# Mutating a minibinder against Pristionchus major sperm protein

The target is major sperm protein from Pristionchus: MSTIKRGLKIEPEDIITFSGDLSKEVRVTFSVTNKSDQKLAYKIKCTKNDAFKISNAIDVIPSGQQRQITITYRPIAEEISDRHHIGIYYIPAPEGCTANSVWKEHYGPPCGEYRLRINMDPTQE

The starting binder has this sequence: MSVEEEFRRLLREQLRLIRRWREEGRDEGSAAEEAEEMMRELSGFSIEELRELIRLAEMAIRRTSDKEEKQALEFIRFFTRAILDELLNQ

Here is the predicted structure of the unmutated complex.
């Protein structure tokens, strides 16, 4: 069931799956939609950042707008456990602020968090 | 206890979180968990109570000149509105 969690709509919900030949680079895209009535600034991080690279990881997103985020898996010798996730952190963005200024000028918490659990699903041919 | 009393309590607790973050340099995940724990109390509020909380926060935002207080109020307003919208969209 798709729901809006704390003003964001994340698709896919809860889980992002990397499938296919996992001995090679794999790219997966998810979307973030700002369903709130405020501009938001977001920052995206991965708990396994040596294997997963994130495009457009810091930006602002006006009310009603959407961003496409690409996560690139670059294979490493280490097996990727099932305890890793992509964290999406977000705060209201005041008028006149840029993405860089909002996160630099932010007085710490509180912030919202949405998690996408990473699922590795190798498919062999 | 009145909605205004709960609002003042929420504001006080959010300010404490902001100050702890600045002192300890905690990561975003830890901060989000603490803030979200506080928001769980709002799950028990009625639609009318949530609307009142939003109005109180909006009024306080217009009156405050303190940056930390404004940040805490913006957070309270934002998450209260998100919870209300979830309830109204069910």
């Amino acid at each position: 069931m798709s729901t809006i969690k704390r003003g964001l709509k994340i698709e896919p919900e809860d889980i992002i799956t990397f499938s296919g030949d996992l001995s090679k680079e794999v790219r997966v895209t998810f979307s973030v939609t700002n369903k709130s009535d405020q501009k938001l600034a977001y920052k995206i991080k991965c708990t396994k950042n040596d294997a997963f690279k994130i495009s457009n990881a810091i930006d602002v997103i006006p009310s009603g707008q959407q961003r496409q985020i690409t996560i690139t898996y670059r294979p490493i010798a280490e097996e990727i456990s099932d305890r890793h996730h992509i964290g999406i952190y977000y705060i209201p963005a005041p008028e006149g602020c840029t993405a860089n200024s909002v996160w630099k000028e932010h007085y710490g918490p509180p912030c919202g968090e949405y998690r996408l659990r990473i699922n590795m699903d190798p498919t062999q041919e | 206890m009145s909605v205004e009393e709960e609002f003042r309590r929420l504001l006080r607790e959010q300010l404490r979180l902001i100050r702890r973050w600045r002192e300890e340099g905690r990561d975003e995940g830890s901060a989000a968990e603490e803030a979200e724990e506080m928001m769980r109390e709002l799950s028990g509020f009625s639609i009318e109570e949530l609307r009142e909380l939003i109005r109180l926060a909006e009024m306080a935002i217009r009156r405050t000149s303190d940056k930390e207080e404004k940040q805490a109020l913006e957070f309270i307003r934002f998450f209260t509105r998100a919870i209300l919208d979830e309830l109204l969209n069910q």

All structures and binding outcomes here are computed predictions, and none has been measured.

## 1. A82P

Binder residue A82, in helix 4, only grazes the target's R6. The thing to know about A82P is that it is predicted to weaken the interaction, so the starting design remains the running best. The mutant cannot be placed on the target with confidence. Proline lacks the backbone NH that a helix needs for hydrogen bonding, so it probably distorts helix 4.

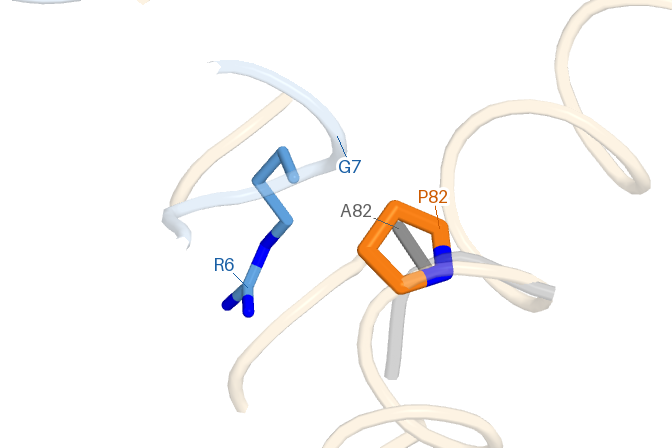
A82P overlaid on the earlier pose near target R6 and G7, with the old side chain gray, the new one orange and target residues blue. In every panel, a dashed line is a polar contact in that particular model; only those that persist from model to model count as bonds in the text.

## 2. F78W

The binder's F78, also in helix 4, rests against target R6, Q38, L40, Y90 and P92. With F78W, the binder is predicted to hold the target less firmly, and F78 stays. No reliable pose emerges. Tryptophan is still aromatic, but its double ring may be too bulky for this site.

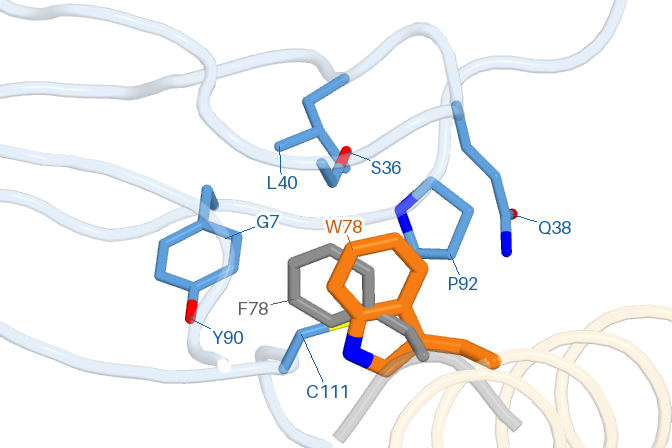
F78W beside target Q38, L40, Y90, P92 and C111.

## 3. E74Y

One helical turn earlier, the binder's E74 makes only glancing contact with target P92. The binder bearing E74Y is predicted to outperform the running best and takes its place. Y74 lies against both P92 and P94 of the target. Aromatic rings stack well on prolines, which likely suits this patch better than a charged carboxylate does.

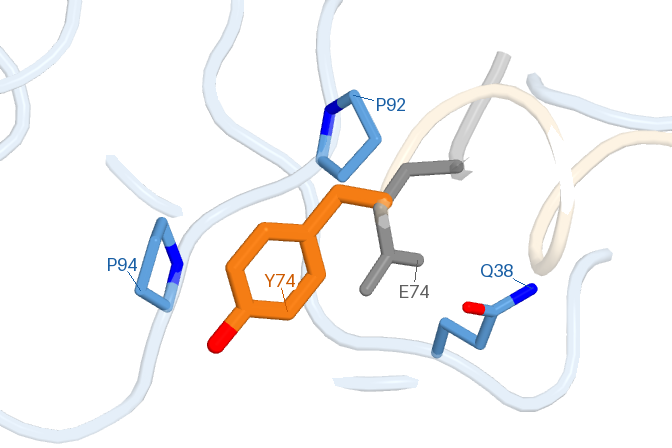
E74Y beside target Q38, P92 and P94.

## 4. F78N

In the new running best, binder F78 contacts target Q38, L40, Y90 and C111. Bottom line on F78N: much poorer predicted binding, so the mutation is dropped. The model finds no convincing pose. A small polar amide presumably cannot replace a phenyl ring on this largely nonpolar surface.

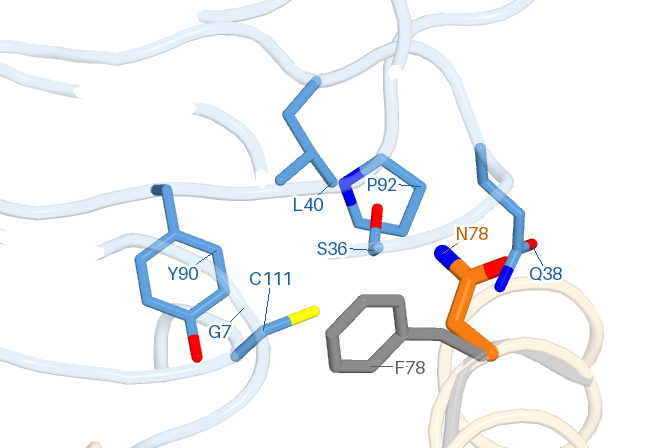
F78N overlaid on the earlier pose, near target Q38, L40, Y90 and C111.

## 5. G29M

G29, in a binder loop, hydrogen-bonds through its backbone to target R115. Swapped into the running best, G29M leaves predicted binding about the same and is not kept. M29 leans on target K45 and Y89 instead. Binder D27 gains a salt bridge to target K45 and binder M39 meets target I4, while binder E86 loses its salt bridge to target R6. The gains and losses may simply cancel.

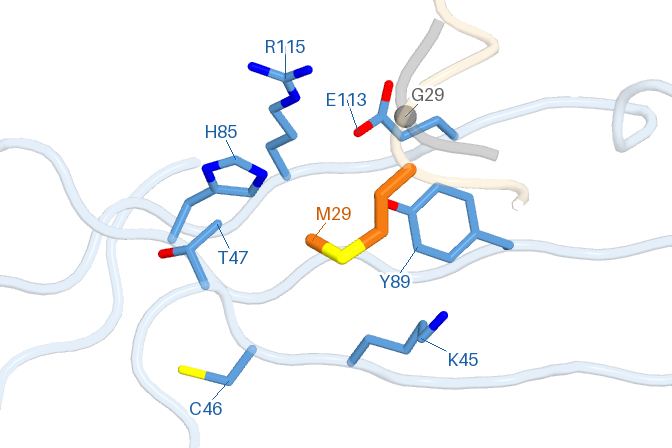
G29M beside target K45, Y89, E113 and R115.

## 6. E68N

Binder E68, in helix 4, has no lasting contact with the target in the running best. The expected effect of E68N on affinity is beneficial, and it joins E74Y. N68 makes no lasting contact either. Elsewhere, binder M39 and F78 pick up target I4 and G7 respectively, while binder A31 leaves target P109 and the salt bridge from binder E86 to target R6 disappears. These contacts do not clearly explain the gain, though removing a negative charge could help indirectly.

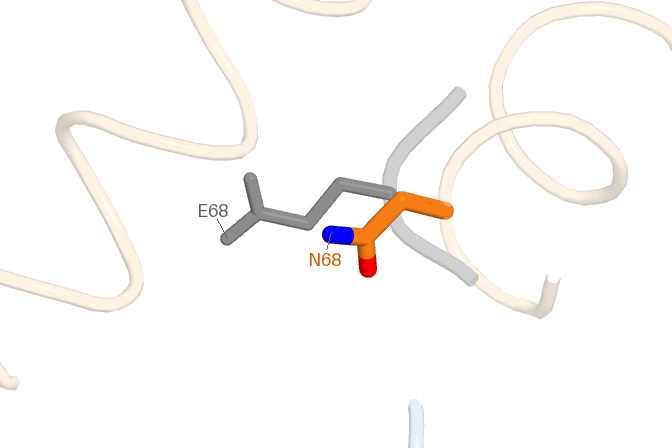
E68N, with no target residue close enough to be drawn.

## 7. Q71E

The binder's Q71, in helix 4, sits against target H106 and hydrogen-bonds both to it and to the backbone of target Y107. The thing to know about Q71E is that it greatly weakens the predicted interaction, so Q71 is retained. The mutant has no dependable pose. Glutamate has nearly the shape of glutamine, but it cannot donate hydrogen bonds and brings a charge close to the target's E105. Either could upset the fit.

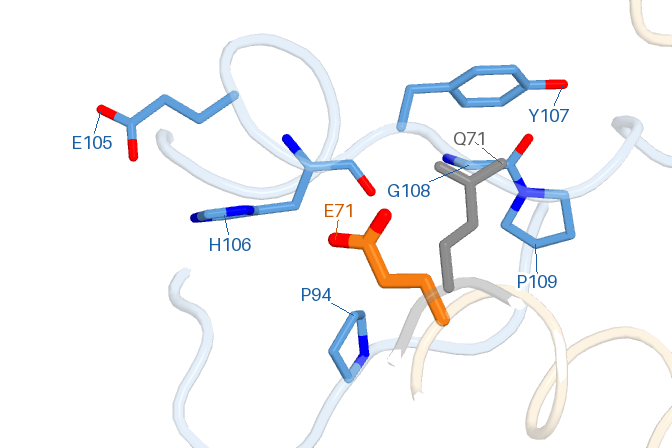
Q71E beside target E105, H106 and Y107.

## 8. Y74W

The binder's Y74 covers target P92 and P94. With Y74W, the modelled binder holds the target far less firmly, and tyrosine stays. W74 touches target Q38 and P92 but misses P94. The salt bridge from binder K67 to target E105 and the hydrogen bond from binder Q71 to target H106 are also lost. The larger ring seems to shift helix 4, so aromatic character alone is not enough.

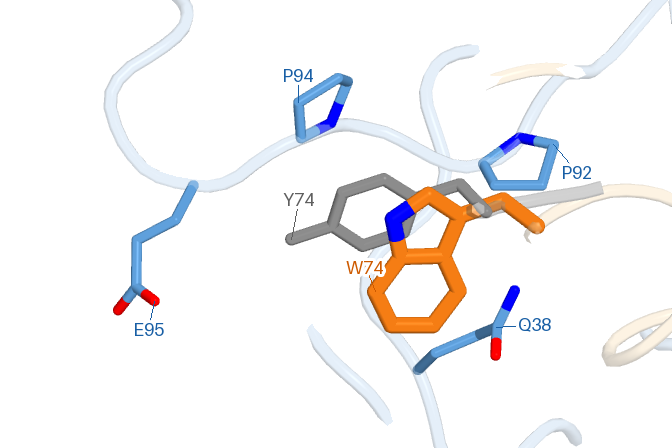
Y74W beside target Q38, P92, P94 and E95.

## 9. A31R

A31, in a binder loop, nestles against target P110, G112 and E113. The binder bearing A31R is predicted to underperform the running best and is set aside. R31 merely brushes target P109 and forms no salt bridge with E113. A methyl group probably fits this close approach, whereas a long arginine has to turn away.

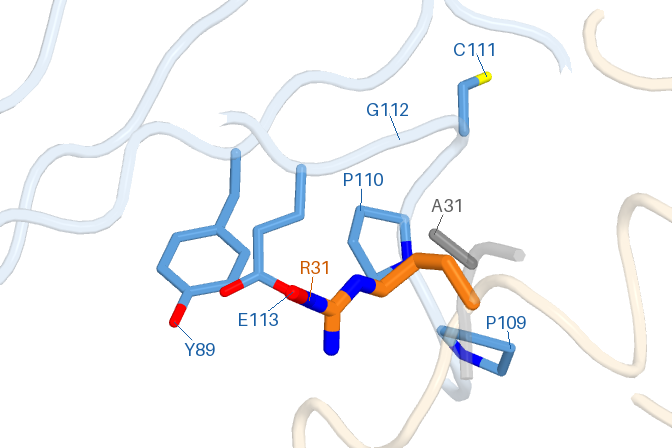
A31R beside target P109, P110, G112 and E113.

## 10. Y74R

This mutant again replaces the binder tyrosine that lies on target P92 and P94. Bottom line on Y74R: poorer predicted binding, and Y74 is kept. R74 still reaches both prolines, but binder F75 loses target H106, and binder M39 moves from target I4 to R6. A flexible, charged chain likely covers the prolines less well than tyrosine, the best of the residues tried here.

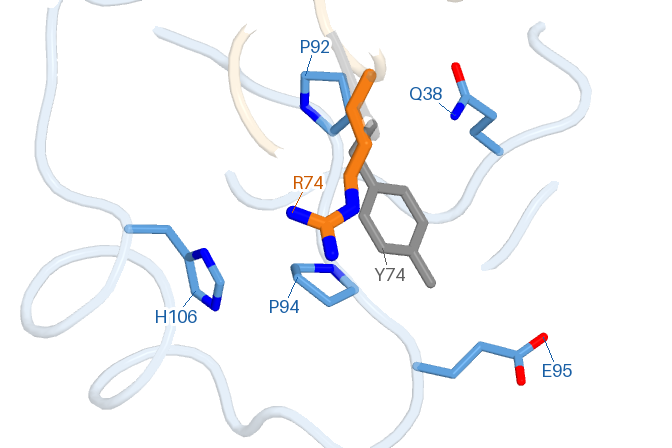
Y74R beside target P92, P94, E95 and H106.

## 11. F79L

Binder F79, in helix 4, rests on target C111. Swapped into the running best, F79L impairs predicted binding and is discarded. L79 has no persistent target contact, and binder F75, a turn away, loses target I91, P92 and H106. Leucine is hydrophobic but shorter, so it may neither reach C111 nor support the neighboring ring.

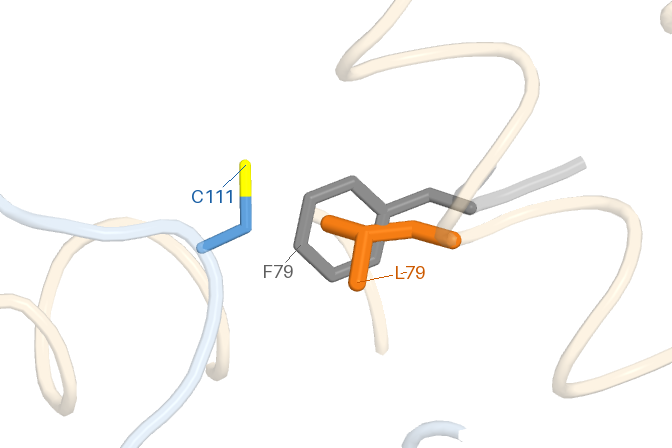
F79L beside target C111.

## 12. F78A

The binder's F78 now touches target G7, Q38, L40, Y90 and C111. The expected effect of F78A on affinity is strongly detrimental, so the running best stands. As with the other substitutions here, the pose is uncertain. Alanine would leave most of the site empty. Together, tryptophan, asparagine and alanine suggest that the site needs a nonpolar group of about phenylalanine's size.

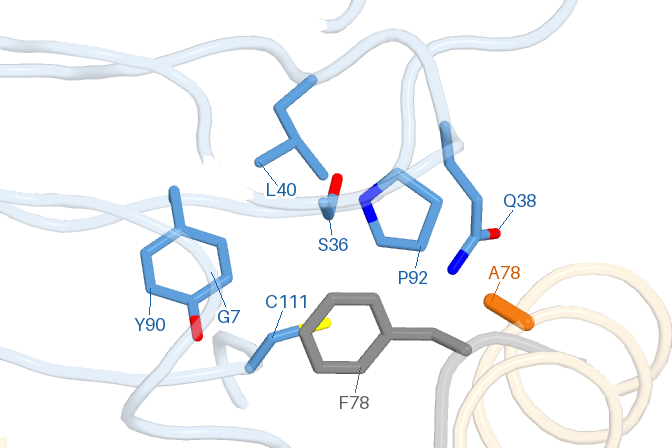
F78A beside target G7, Q38, L40, Y90 and C111.

## 13. R22W

R22, in the binder's helix 1, lies along target Y107 and hydrogen-bonds to the backbone of target E105. The thing to know about R22W is that it is predicted to weaken the interaction sharply, and it is not adopted. W22 still meets Y107, but the hydrogen bond is gone, as are contacts from binder E34 to target P109 and binder M39 to target I4. Arginine probably suits this spot because it pairs a packing surface with a far-reaching polar tip.

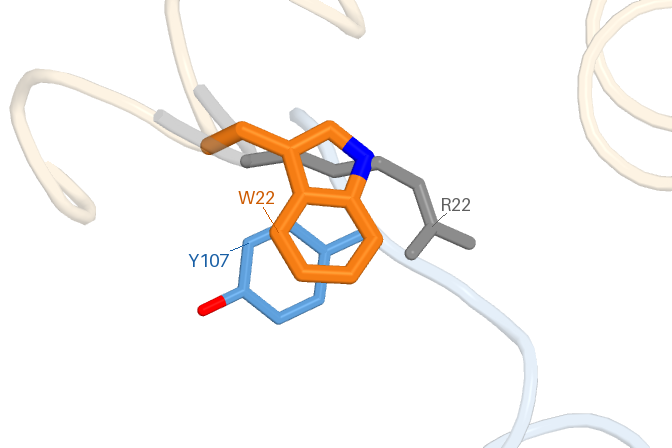
R22W beside target Y107, with the old binder laid onto the new pose.

## 14. E86K

Binder E86, late in helix 4, lightly touches target S2, T3 and I4. With E86K, the binder is expected to hold the target less firmly, so E86 remains. K86 hydrogen-bonds to the backbone of target T3 and lies against I4, yet predicted binding falls, which these contacts do not explain. One possibility is that a positive charge is unwelcome near the target's K5 and R6.

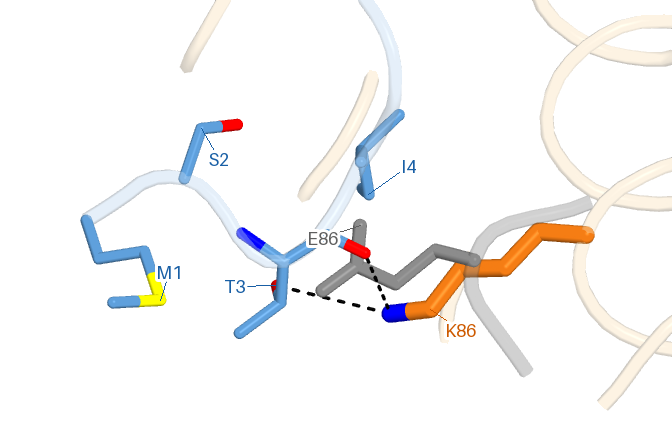
E86K beside target M1, S2, T3 and I4.

## 15. F79M

Methionine is next to replace binder F79, the ring that contacts target C111. The binder bearing F79M falls short of the running best in the predictions and is dropped. M79 only skims target R6 and C111. Binder F75 again loses target I91 and P92, and binder Q71 loses its hydrogen bond to target H106. As with leucine, the pattern suggests that the ring at 79 helps seat its neighbors.

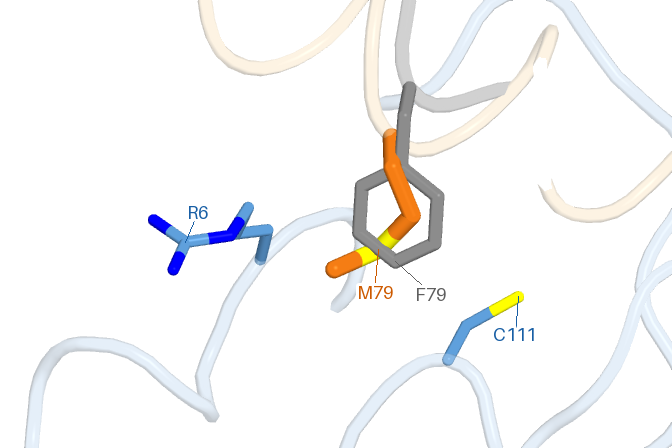
F79M beside target R6 and C111.

## 16. A35R

A35, in the binder's helix 2, makes no consistent contact with the target. Bottom line on A35R: improved predicted binding, and it is carried forward with E68N/E74Y. R35 lies against target P109 and hydrogen-bonds to its backbone. Binder R22 also gains a salt bridge to target E105, binder R26 a backbone hydrogen bond to target G108, and binder E28 a contact with target K43, although binder A31 and E34 lose target P110 and P109 respectively. Arginine likely spans a gap that alanine cannot, steadying this part of the interface.

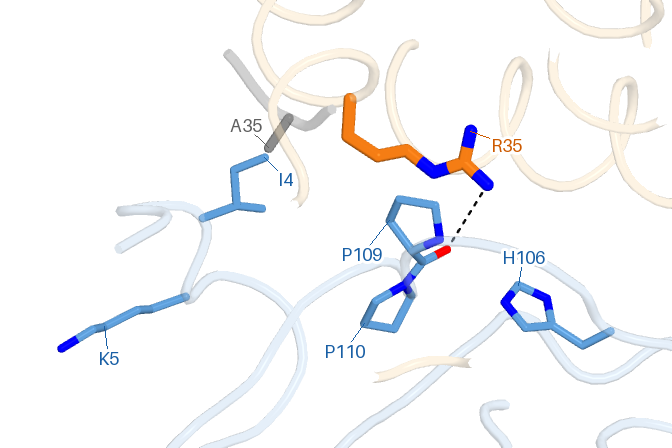
A35R beside target I4, H106, P109 and P110.

## 17. R26E

Binder loop residue R26 forms a backbone-to-backbone hydrogen bond with target G108. Swapped into the running best, R26E is predicted to impair binding and is not retained. E26 touches target G108 and P109 without that bond. The salt bridges from binder R22 to target E105 and binder E28 to target K43 vanish too. Reversing the charge may reshape an already acidic binder loop, which would explain how a side chain affects a backbone bond.

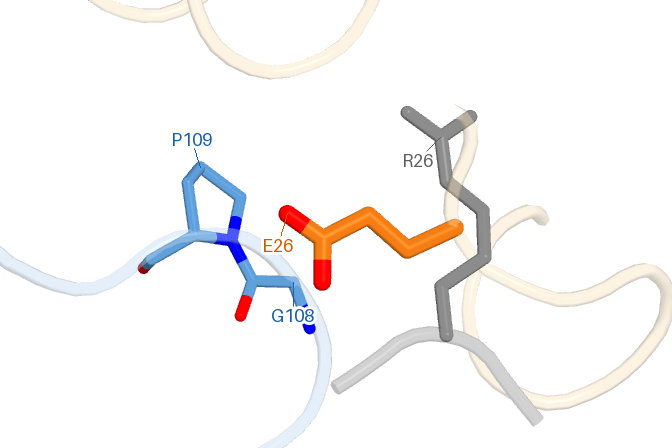
R26E beside target G108 and P109.

## 18. S30A

The binder's S30, in the same loop, sits against target P109. The expected effect of S30A on affinity is severely detrimental, so serine stays. A30 makes no stable target contact, and the links from binder R22, R26 and E28 to target E105, G108 and K43, respectively, are lost. Only a hydroxyl has been removed, which suggests that it helps hold the binder loop in shape.

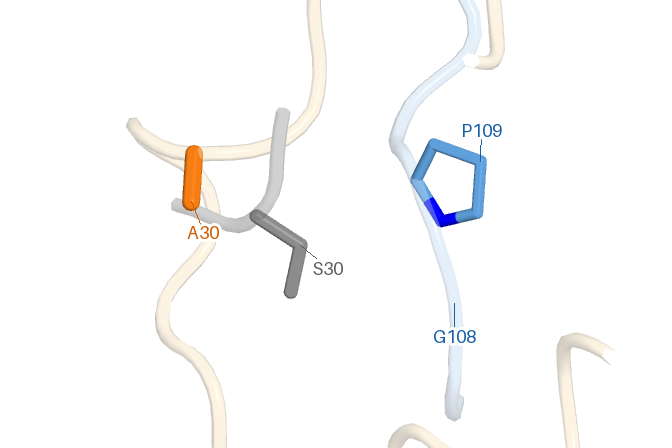
S30A beside target G108 and P109.

## 19. F75S

Binder F75, in helix 4, is surrounded by target I91, P92, H106, P110 and C111. The thing to know about F75S is that it drastically weakens the predicted interaction, and the running best is unchanged. S75 scarcely reaches target C111. Binder R35 gains a salt bridge to target E113, but binder R22, R26 and E28 again lose their links to target E105, G108 and K43. Serine probably leaves a largely nonpolar pocket unfilled, letting the binder shift.

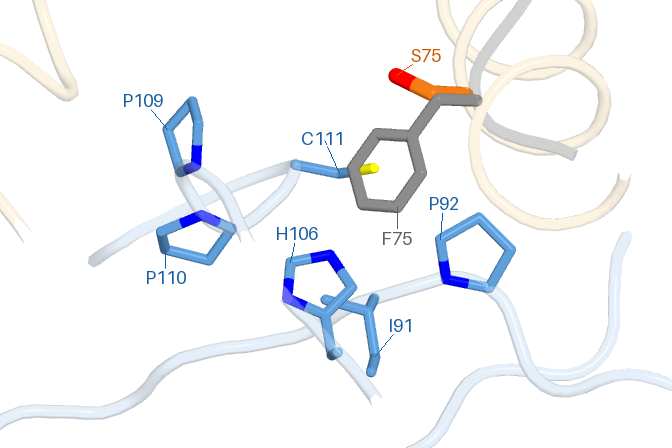
F75S beside target I91, P92, H106, P110 and C111.

## The best design and what the target wants

The best design carries A35R/E68N/E74Y. It has a confidently modelled interface and is predicted to bind far better than the starting design.

Its sequence is: MSVEEEFRRLLREQLRLIRRWREEGRDEGSAAEEREEMMRELSGFSIEELRELIRLAEMAIRRTSDKNEKQALYFIRFFTRAILDELLNQ

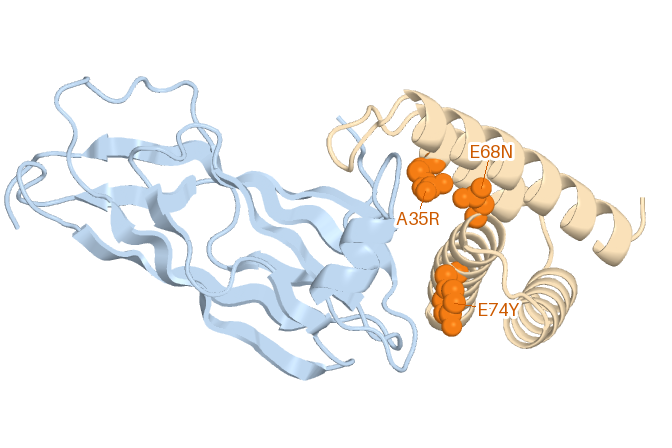
The final complex, with the target pale blue, the binder pale orange and the side chains that differ from the start as orange spheres.

The predictions favor a cluster of well-fitted aromatic rings on the binder's helix 4. F75 fills the site formed by target I91, P92, H106, P110 and C111, while F78 covers target Q38, L40, Y90 and P92. F79 meets target I4 and C111, and Y74 lies on target P92 and P94. Size and shape appear to matter, since tryptophan fares worse at 74 and 78, as do leucine and methionine at 79.

Around this core, the predictions favor polar groups that engage the target's stretch from E105 to P109. The binder does best with a neutral amide at Q71, far-reaching arginines at 22 and 35, and a loop that keeps R26, S30 and a small residue at 31. Salt bridges from binder E28 to target K43 and K45, K67 to target E105, and D85 to target R6 complete the modelled interface, though those binder positions were not mutated. Asparagine is preferred to glutamate at binder position 68 for reasons that remain unclear.

The predictions argue against small or polar replacements for the binder's phenylalanines, proline at 82, negative charge at 26 or 71, and lysine at 86. New contacts alone, as G29M and E86K show, need not improve predicted binding.